# Reshaping an antibody against an AlpA family protein

A glutamate on a helix, met by an arginine from the antibody, is the landmark of this site. Our target is an AlpA family phage regulatory protein from Pseudomonadaceae, and our binder is an antibody Fv. All structures and binding changes here come from a computer model's assessment of predicted interfaces, with nothing measured.

Target: MTDLSIHRAKGAVEVRLVRIQELLDLTGLSRSSAHRLMKSDATFPKPVKLSDSKARNAPVAFVLSEVQAWIQGRIEAREEGR

Starting antibody: VH: EVKLLESGPGLVQPSQTLSLTCTVSGFLLTIFGVSWVRQPPGKGLEWIAAIQYDGGTEYNSALKSRLSINRDTSKSQVFLKMNSLQTEDTAIYFCTRGPTRPGLDYWGPGTMVTVSS VL: DIQMTQSPPSLSASLGDKVTITCQASQDVGKELAWYQQKPGKAPRQLIRYASSRRLGTPSRFSGSGSGRDFSFSISNVASEDIASYYCLQHKSLPTFGAGTKLEIK

Numbering is sequential along each chain. Antibody residues are marked heavy or light, and unmarked residues belong to the target.

That glutamate is Glu76, paired with heavy Arg97. CDR-H1 lies along Ser65, Gln68, Ala69 and Gln72, while CDR-L2 reaches Ala42, Thr43 and Glu80. Each variant is compared with the parent, the best design so far.

## Heavy P102L and Y106R

Problem: What follows from putting leucine and arginine into CDR-H3?

Solution: The pair is predicted to strengthen binding, and this variant becomes the parent. Heavy Leu102 rests against Thr43, where proline had no lasting contact. Heavy Tyr106 touched Glu76 and hydrogen-bonded to Glu80; arginine forms salt bridges with both. An unfavorable approach of heavy Asp105 to Glu76 disappears, as do contacts from light Tyr50 to Thr43 and light Leu56 to Gly81. Charge pairing and nonpolar packing may both contribute.

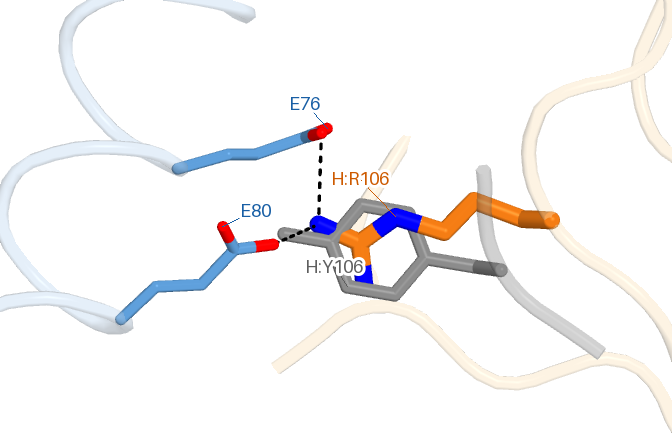
Heavy Y106R beside Glu76 and Glu80, with the old side chain gray, the new one orange and target residues blue. In every panel, a dashed line is a polar contact in that particular model; only those that persist from model to model count as bonds in the text.

## Heavy T57K

Problem: Does a lysine in CDR-H2 make a difference?

Solution: Predicted binding is essentially unchanged, so the parent stays. Neither threonine nor lysine keeps contact with the target, leaving the new charge without a partner there.

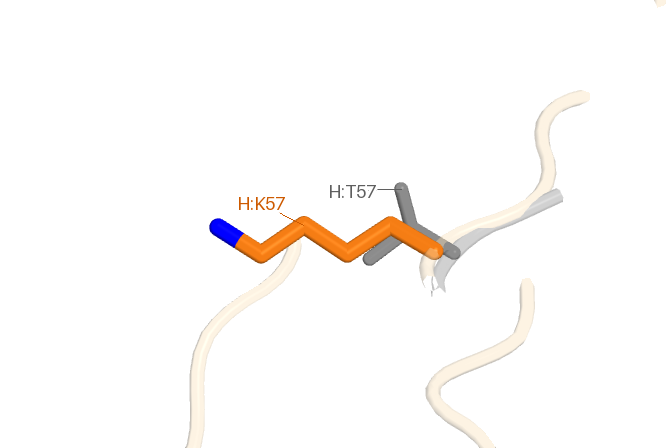
Heavy T57K, with no target residue near enough to draw.

## Light L56W

Problem: How does a large aromatic ring fare in CDR-L2?

Solution: The variant is predicted to bind about as well as the parent and is set aside. Leucine touches Ala77, whereas tryptophan lies against Glu80 and Arg82, apparently an even trade.

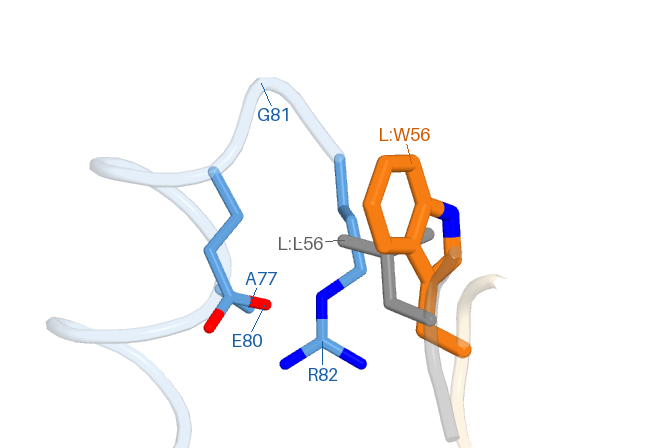
Light L56W with Ala77, Glu80, Gly81 and Arg82.

## Heavy L102H

Problem: Can histidine stand in for the CDR-H3 leucine?

Solution: This mutation is predicted to weaken binding and is dropped. Leucine sits against Thr43, but with histidine the model cannot place the antibody reliably. A polar ring may suit that spot less than a nonpolar chain.

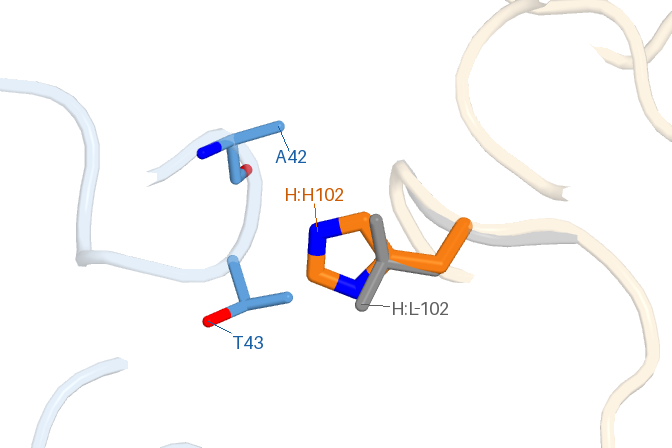
Heavy L102H, overlaid on the parent's pose, near Ala42 and Thr43.

## Heavy L102D and light S53E

Problem: What happens when CDR-H3 and CDR-L2 each gain an acid?

Solution: By the model, the variant is less likely to bind, and the parent remains. Heavy Leu102 meets Thr43 and light Ser53 grazes Ala42; the variant has no dependable arrangement to inspect. Acids may be costly beside these uncharged residues, though we cannot apportion the effect.

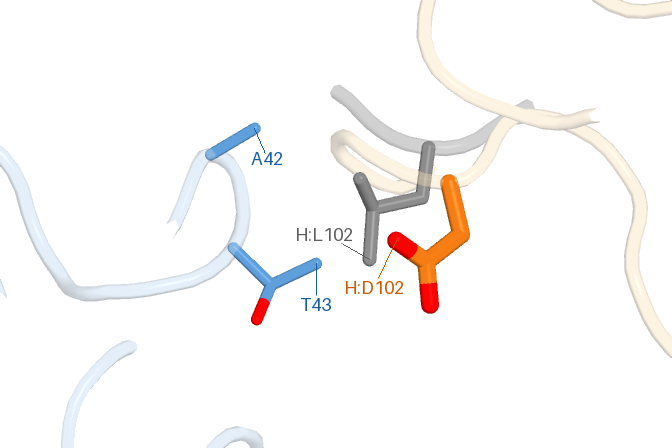
Heavy L102D near Ala42 and Thr43.

## Heavy R101E

Problem: What does reversing a charge in CDR-H3 do?

Solution: The reversal is predicted to destabilize the complex and is discarded. Heavy Arg101 hydrogen-bonds to the backbone of Ala42 and Phe44 and lies along Lys46. An acid might seem the natural neighbor for lysine, but glutamate cannot donate those hydrogen bonds, which may be why no convincing complex emerges.

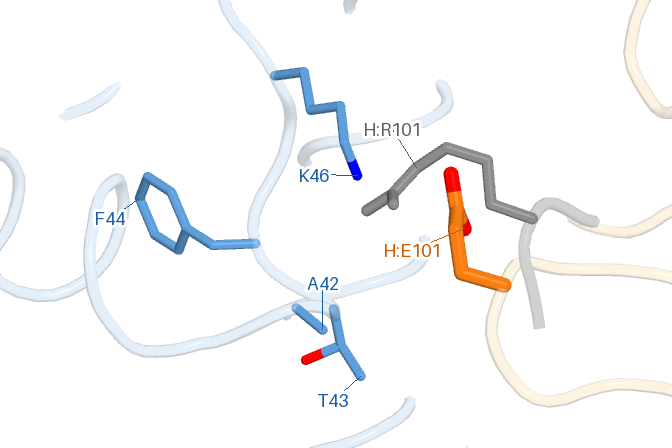
Heavy R101E with Ala42, Thr43, Phe44 and Lys46.

## Heavy G26Y and I31Q

Problem: How does CDR-H1 respond to tyrosine and glutamine?

Solution: The variant is predicted to bind much worse, so we keep the parent. There, the backbone of heavy Gly26 hydrogen-bonds to Gln72, and heavy Ile31 nestles against Gln68 and Ala69. The variant's placement is uncertain, and either added bulk or lost nonpolar packing could be responsible.

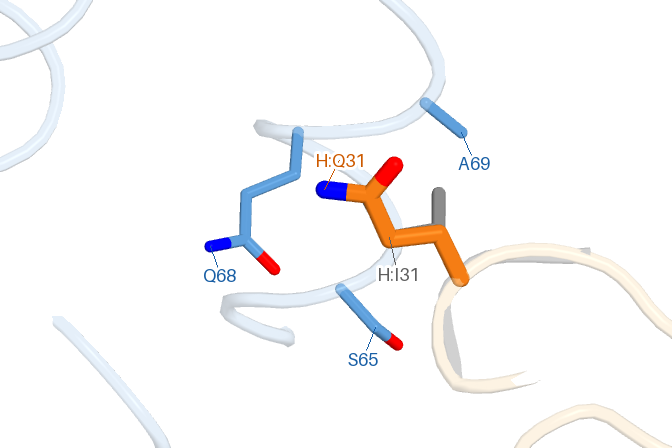
Heavy I31Q, overlaid on the parent's pose, with Ser65, Gln68 and Ala69.

## Heavy R101L

Problem: Can leucine do the job of this CDR-H3 arginine?

Solution: Leucine is predicted to weaken binding sharply and is not kept. No reliable binding geometry appears. Like glutamate, its side chain cannot donate hydrogen bonds to the Ala42 and Phe44 backbone, suggesting that arginine's polar tip matters.

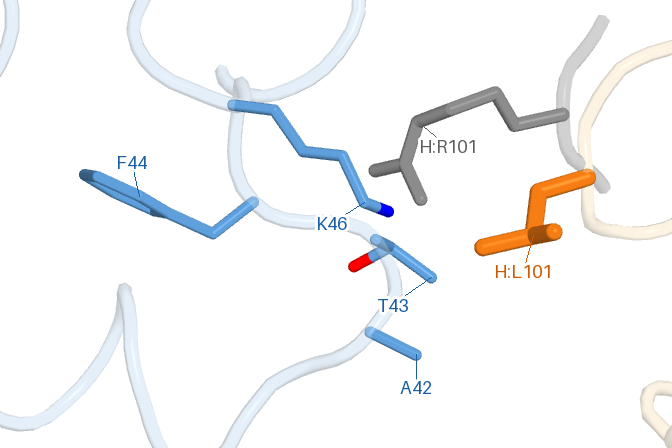
Heavy R101L with Ala42, Thr43, Phe44 and Lys46.

## Heavy P99G and light R49L

Problem: What comes of a glycine in CDR-H3 and a leucine in the light framework?

Solution: Together they are predicted to stabilize the complex, giving a new parent. Heavy position 99 has no persistent contact either way, and light position 49 only brushes Thr43 before and after. Elsewhere, heavy Thr100 now reaches Glu66, while light Arg55 loses its salt bridge to Glu80. A more flexible loop might help, but the contacts offer no clear explanation.

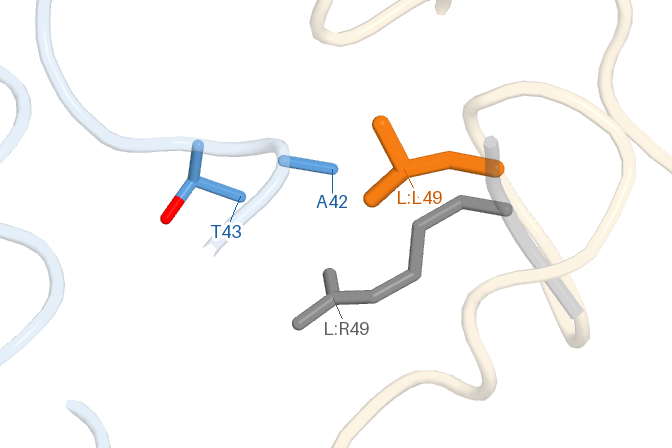
Light R49L near Ala42 and Thr43.

## Light L56W

Problem: How does the CDR-L2 tryptophan fare in this parent?

Solution: Here it is predicted to strengthen binding and is carried forward. Leucine's contact with Ala77 gives way to tryptophan against Arg82, and aromatic rings are often good partners for arginine. Since that contact also appeared when the mutation was neutral, its value seems to depend on the surrounding design.

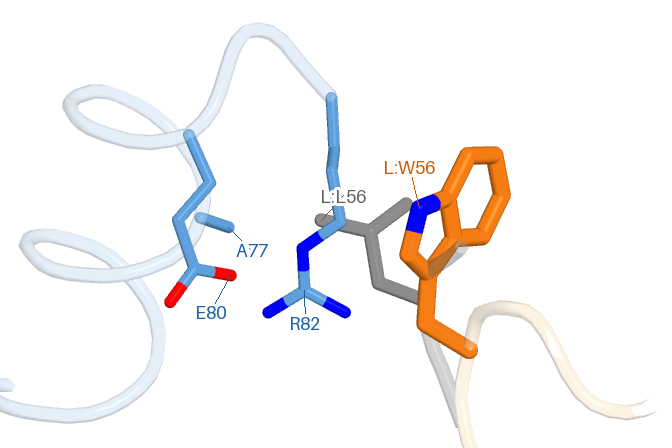
Light L56W with Ala77, Glu80 and Arg82.

## Heavy I31L and T100S

Problem: Do conservative swaps in CDR-H1 and CDR-H3 matter?

Solution: The variant is predicted to bind worse, and the parent stands. Heavy Leu31 touches Ser65 and Gln68, giving up isoleucine's contact with Ala69. Heavy Ser100, a methyl group smaller than threonine, loses Glu66. The antibody also repositions, and light Trp56 leaves Arg82. Either swap may have disturbed a close fit.

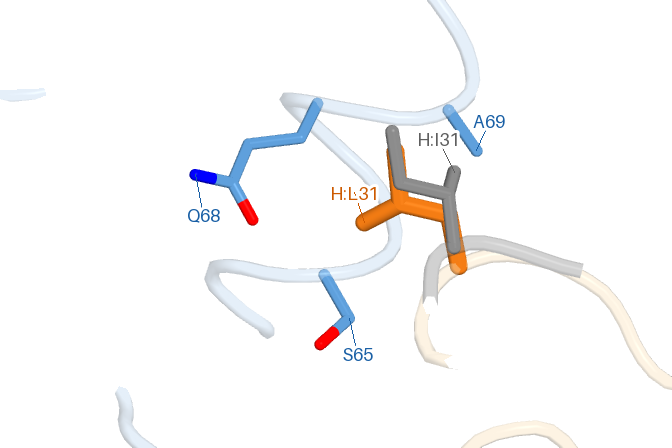
Heavy I31L with Ser65, Gln68 and Ala69.

## Heavy Y53W and D54K

Problem: What do a larger ring and a reversed charge do in CDR-H2?

Solution: By the model, this variant is far less likely to bind, and it is dropped. In the parent, heavy Tyr53 meets Ser65 and heavy Asp54 meets Val13. The variant cannot be placed with confidence, so crowding and charge both remain possible causes.

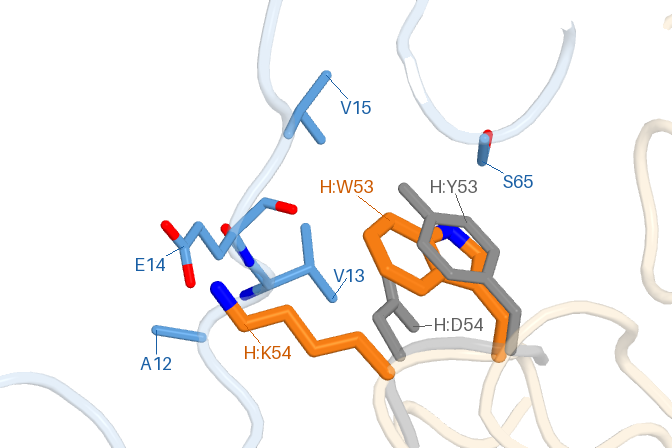
Heavy Y53W and D54K, overlaid on the parent's pose, with Val13, Glu14, Val15 and Ser65.

## Heavy Y53D

Problem: What if the CDR-H2 tyrosine becomes a small acid?

Solution: Aspartate is predicted to weaken binding, so tyrosine stays. The ring's packing against Ser65 is exchanged for a hydrogen bond to it. That bond probably does not repay the loss of aromatic surface.

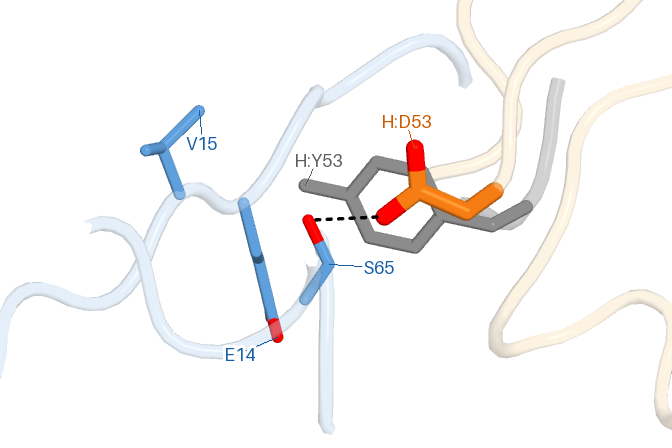
Heavy Y53D with Glu14, Val15 and Ser65.

## Heavy I31T and R101P

Problem: How do threonine in CDR-H1 and proline in CDR-H3 work together?

Solution: They are predicted to destabilize the complex greatly, and neither is kept. Heavy Ile31 covers Gln68 and Ala69. In this parent, heavy Arg101 hydrogen-bonds to the Phe44 backbone, lies along Lys46 and forms a salt bridge with Glu66. No trustworthy structure emerges for the variant. Proline cannot supply those polar interactions, though threonine may also contribute.

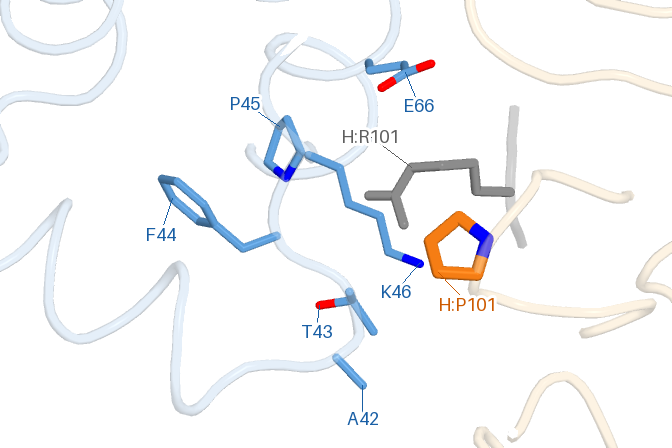
Heavy R101P with Phe44, Lys46 and Glu66.

## Heavy Y53F, T57K, G99Y and T100P

Problem: What results from altering CDR-H2 and CDR-H3 at once?

Solution: This variant is predicted to bind better and becomes the parent. The antibody settles differently, with heavy Phe53 adding Met1 and Val15 to tyrosine's Ser65 contact. Where glycine made no lasting contact, heavy Tyr99 hydrogen-bonds to the Thr43 backbone and presses against Thr43 and Ala69. Heavy Pro100 keeps threonine's Glu66 contact and adds Met1 and Ala69. Heavy position 57 remains clear of the target. Broader nonpolar packing is a plausible reason, but no single mutation can be credited.

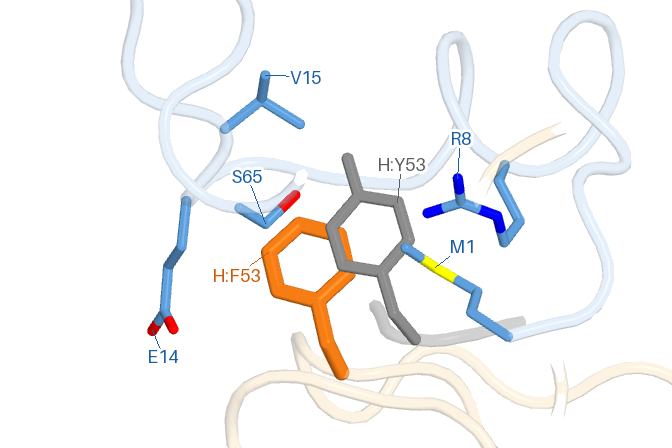
Heavy Y53F with Met1, Arg8, Val15 and Ser65.

## Light W56L

Problem: What happens if CDR-L2 returns to leucine?

Solution: The reversion is predicted to weaken binding, and tryptophan is retained. Leucine also reaches Arg82, although the antibody moves on the target. In this setting, the broad ring probably makes more of that contact.

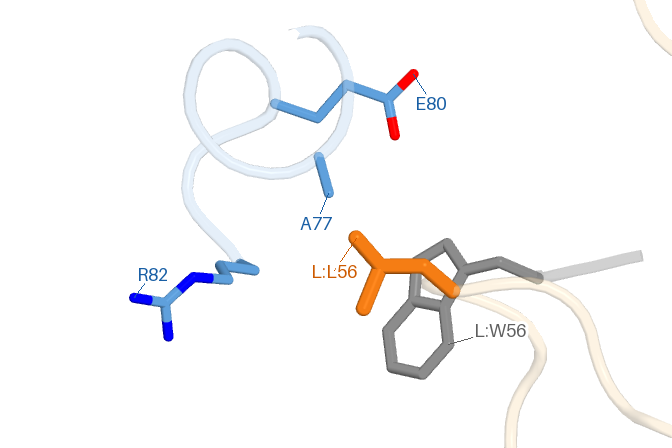
Light W56L with Ala77, Glu80 and Arg82.

## Heavy I31F

Problem: How does phenylalanine compare with isoleucine in CDR-H1?

Solution: It is predicted to bind far worse, so the parent stays. The ring keeps Gln68 but loses Ala69. Heavy Tyr99 also loses Ala69 and its hydrogen bond to Thr43, while light Trp56 slips from Arg82 to Glu80. A poor fit here seems to spread across the interface.

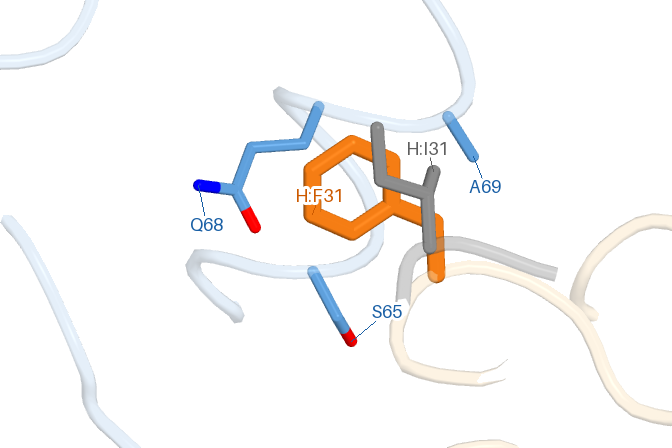
Heavy I31F with Ser65, Gln68 and Ala69.

## Heavy E58S and light R55H

Problem: What is the effect of replacing charged residues in CDR-H2 and CDR-L2?

Solution: Predicted binding stays about level, and the parent is kept. Heavy Ser58 gives up glutamate's contacts with Leu4 and Arg8, light position 55 has no stable contact either way, and the antibody's placement changes. The lost contacts may be dispensable or offset by that movement.

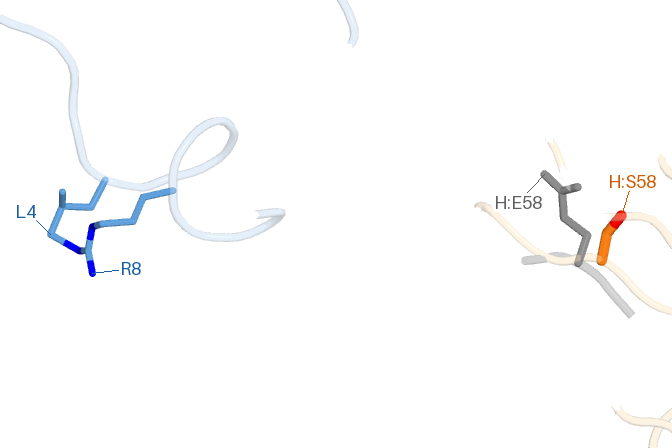
Heavy E58S with Leu4 and Arg8.

## What the target asks of a binder

The best design carries heavy Y53F, T57K, P99Y, T100P, P102L and Y106R, with light R49L and L56W. It is predicted to bind far better than the starting antibody, and its modelled interface is confident.

Final antibody: VH: EVKLLESGPGLVQPSQTLSLTCTVSGFLLTIFGVSWVRQPPGKGLEWIAAIQFDGGKEYNSALKSRLSINRDTSKSQVFLKMNSLQTEDTAIYFCTRGYPRLGLDRWGPGTMVTVSS VL: DIQMTQSPPSLSASLGDKVTITCQASQDVGKELAWYQQKPGKAPRQLILYASSRRWGTPSRFSGSGSGRDFSFSISNVASEDIASYYCLQHKSLPTFGAGTKLEIK

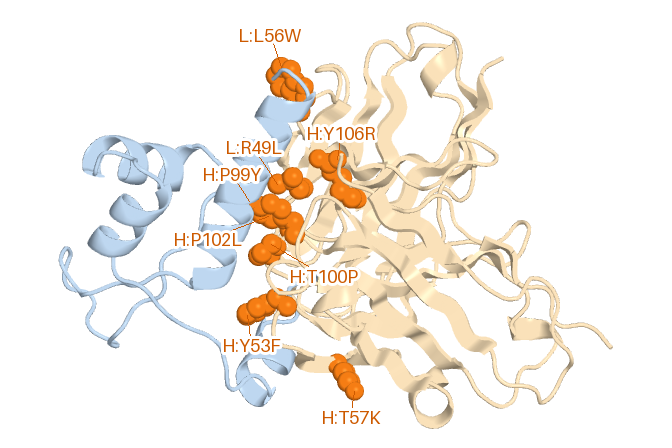
The final complex, with the target pale blue, the antibody pale orange and side chains that differ from the start as orange spheres.

The predictions favor arginine at heavy 101, donating to the Phe44 backbone and pairing with Glu66. The favored design also meets Glu76 with heavy Arg97 and Arg106, the latter reaching Glu80 too.

Around these charges, the model prefers closely fitted nonpolar and aromatic side chains: heavy Ile31 at Gln68 and Ala69, heavy Leu102 at Thr43 and, depending on context, light Trp56 at Arg82. Heavy Phe53, Tyr99 and Pro100 are supported as a group, covering Met1, Val15, Thr43 and Ala69. Heavy positions 57 and 58 and light 55 appear more tolerant.

The predictions argue against replacing heavy Arg101, putting polar side chains at heavy 102, exchanging the heavy 53 ring for an acid, or enlarging heavy Ile31 to phenylalanine.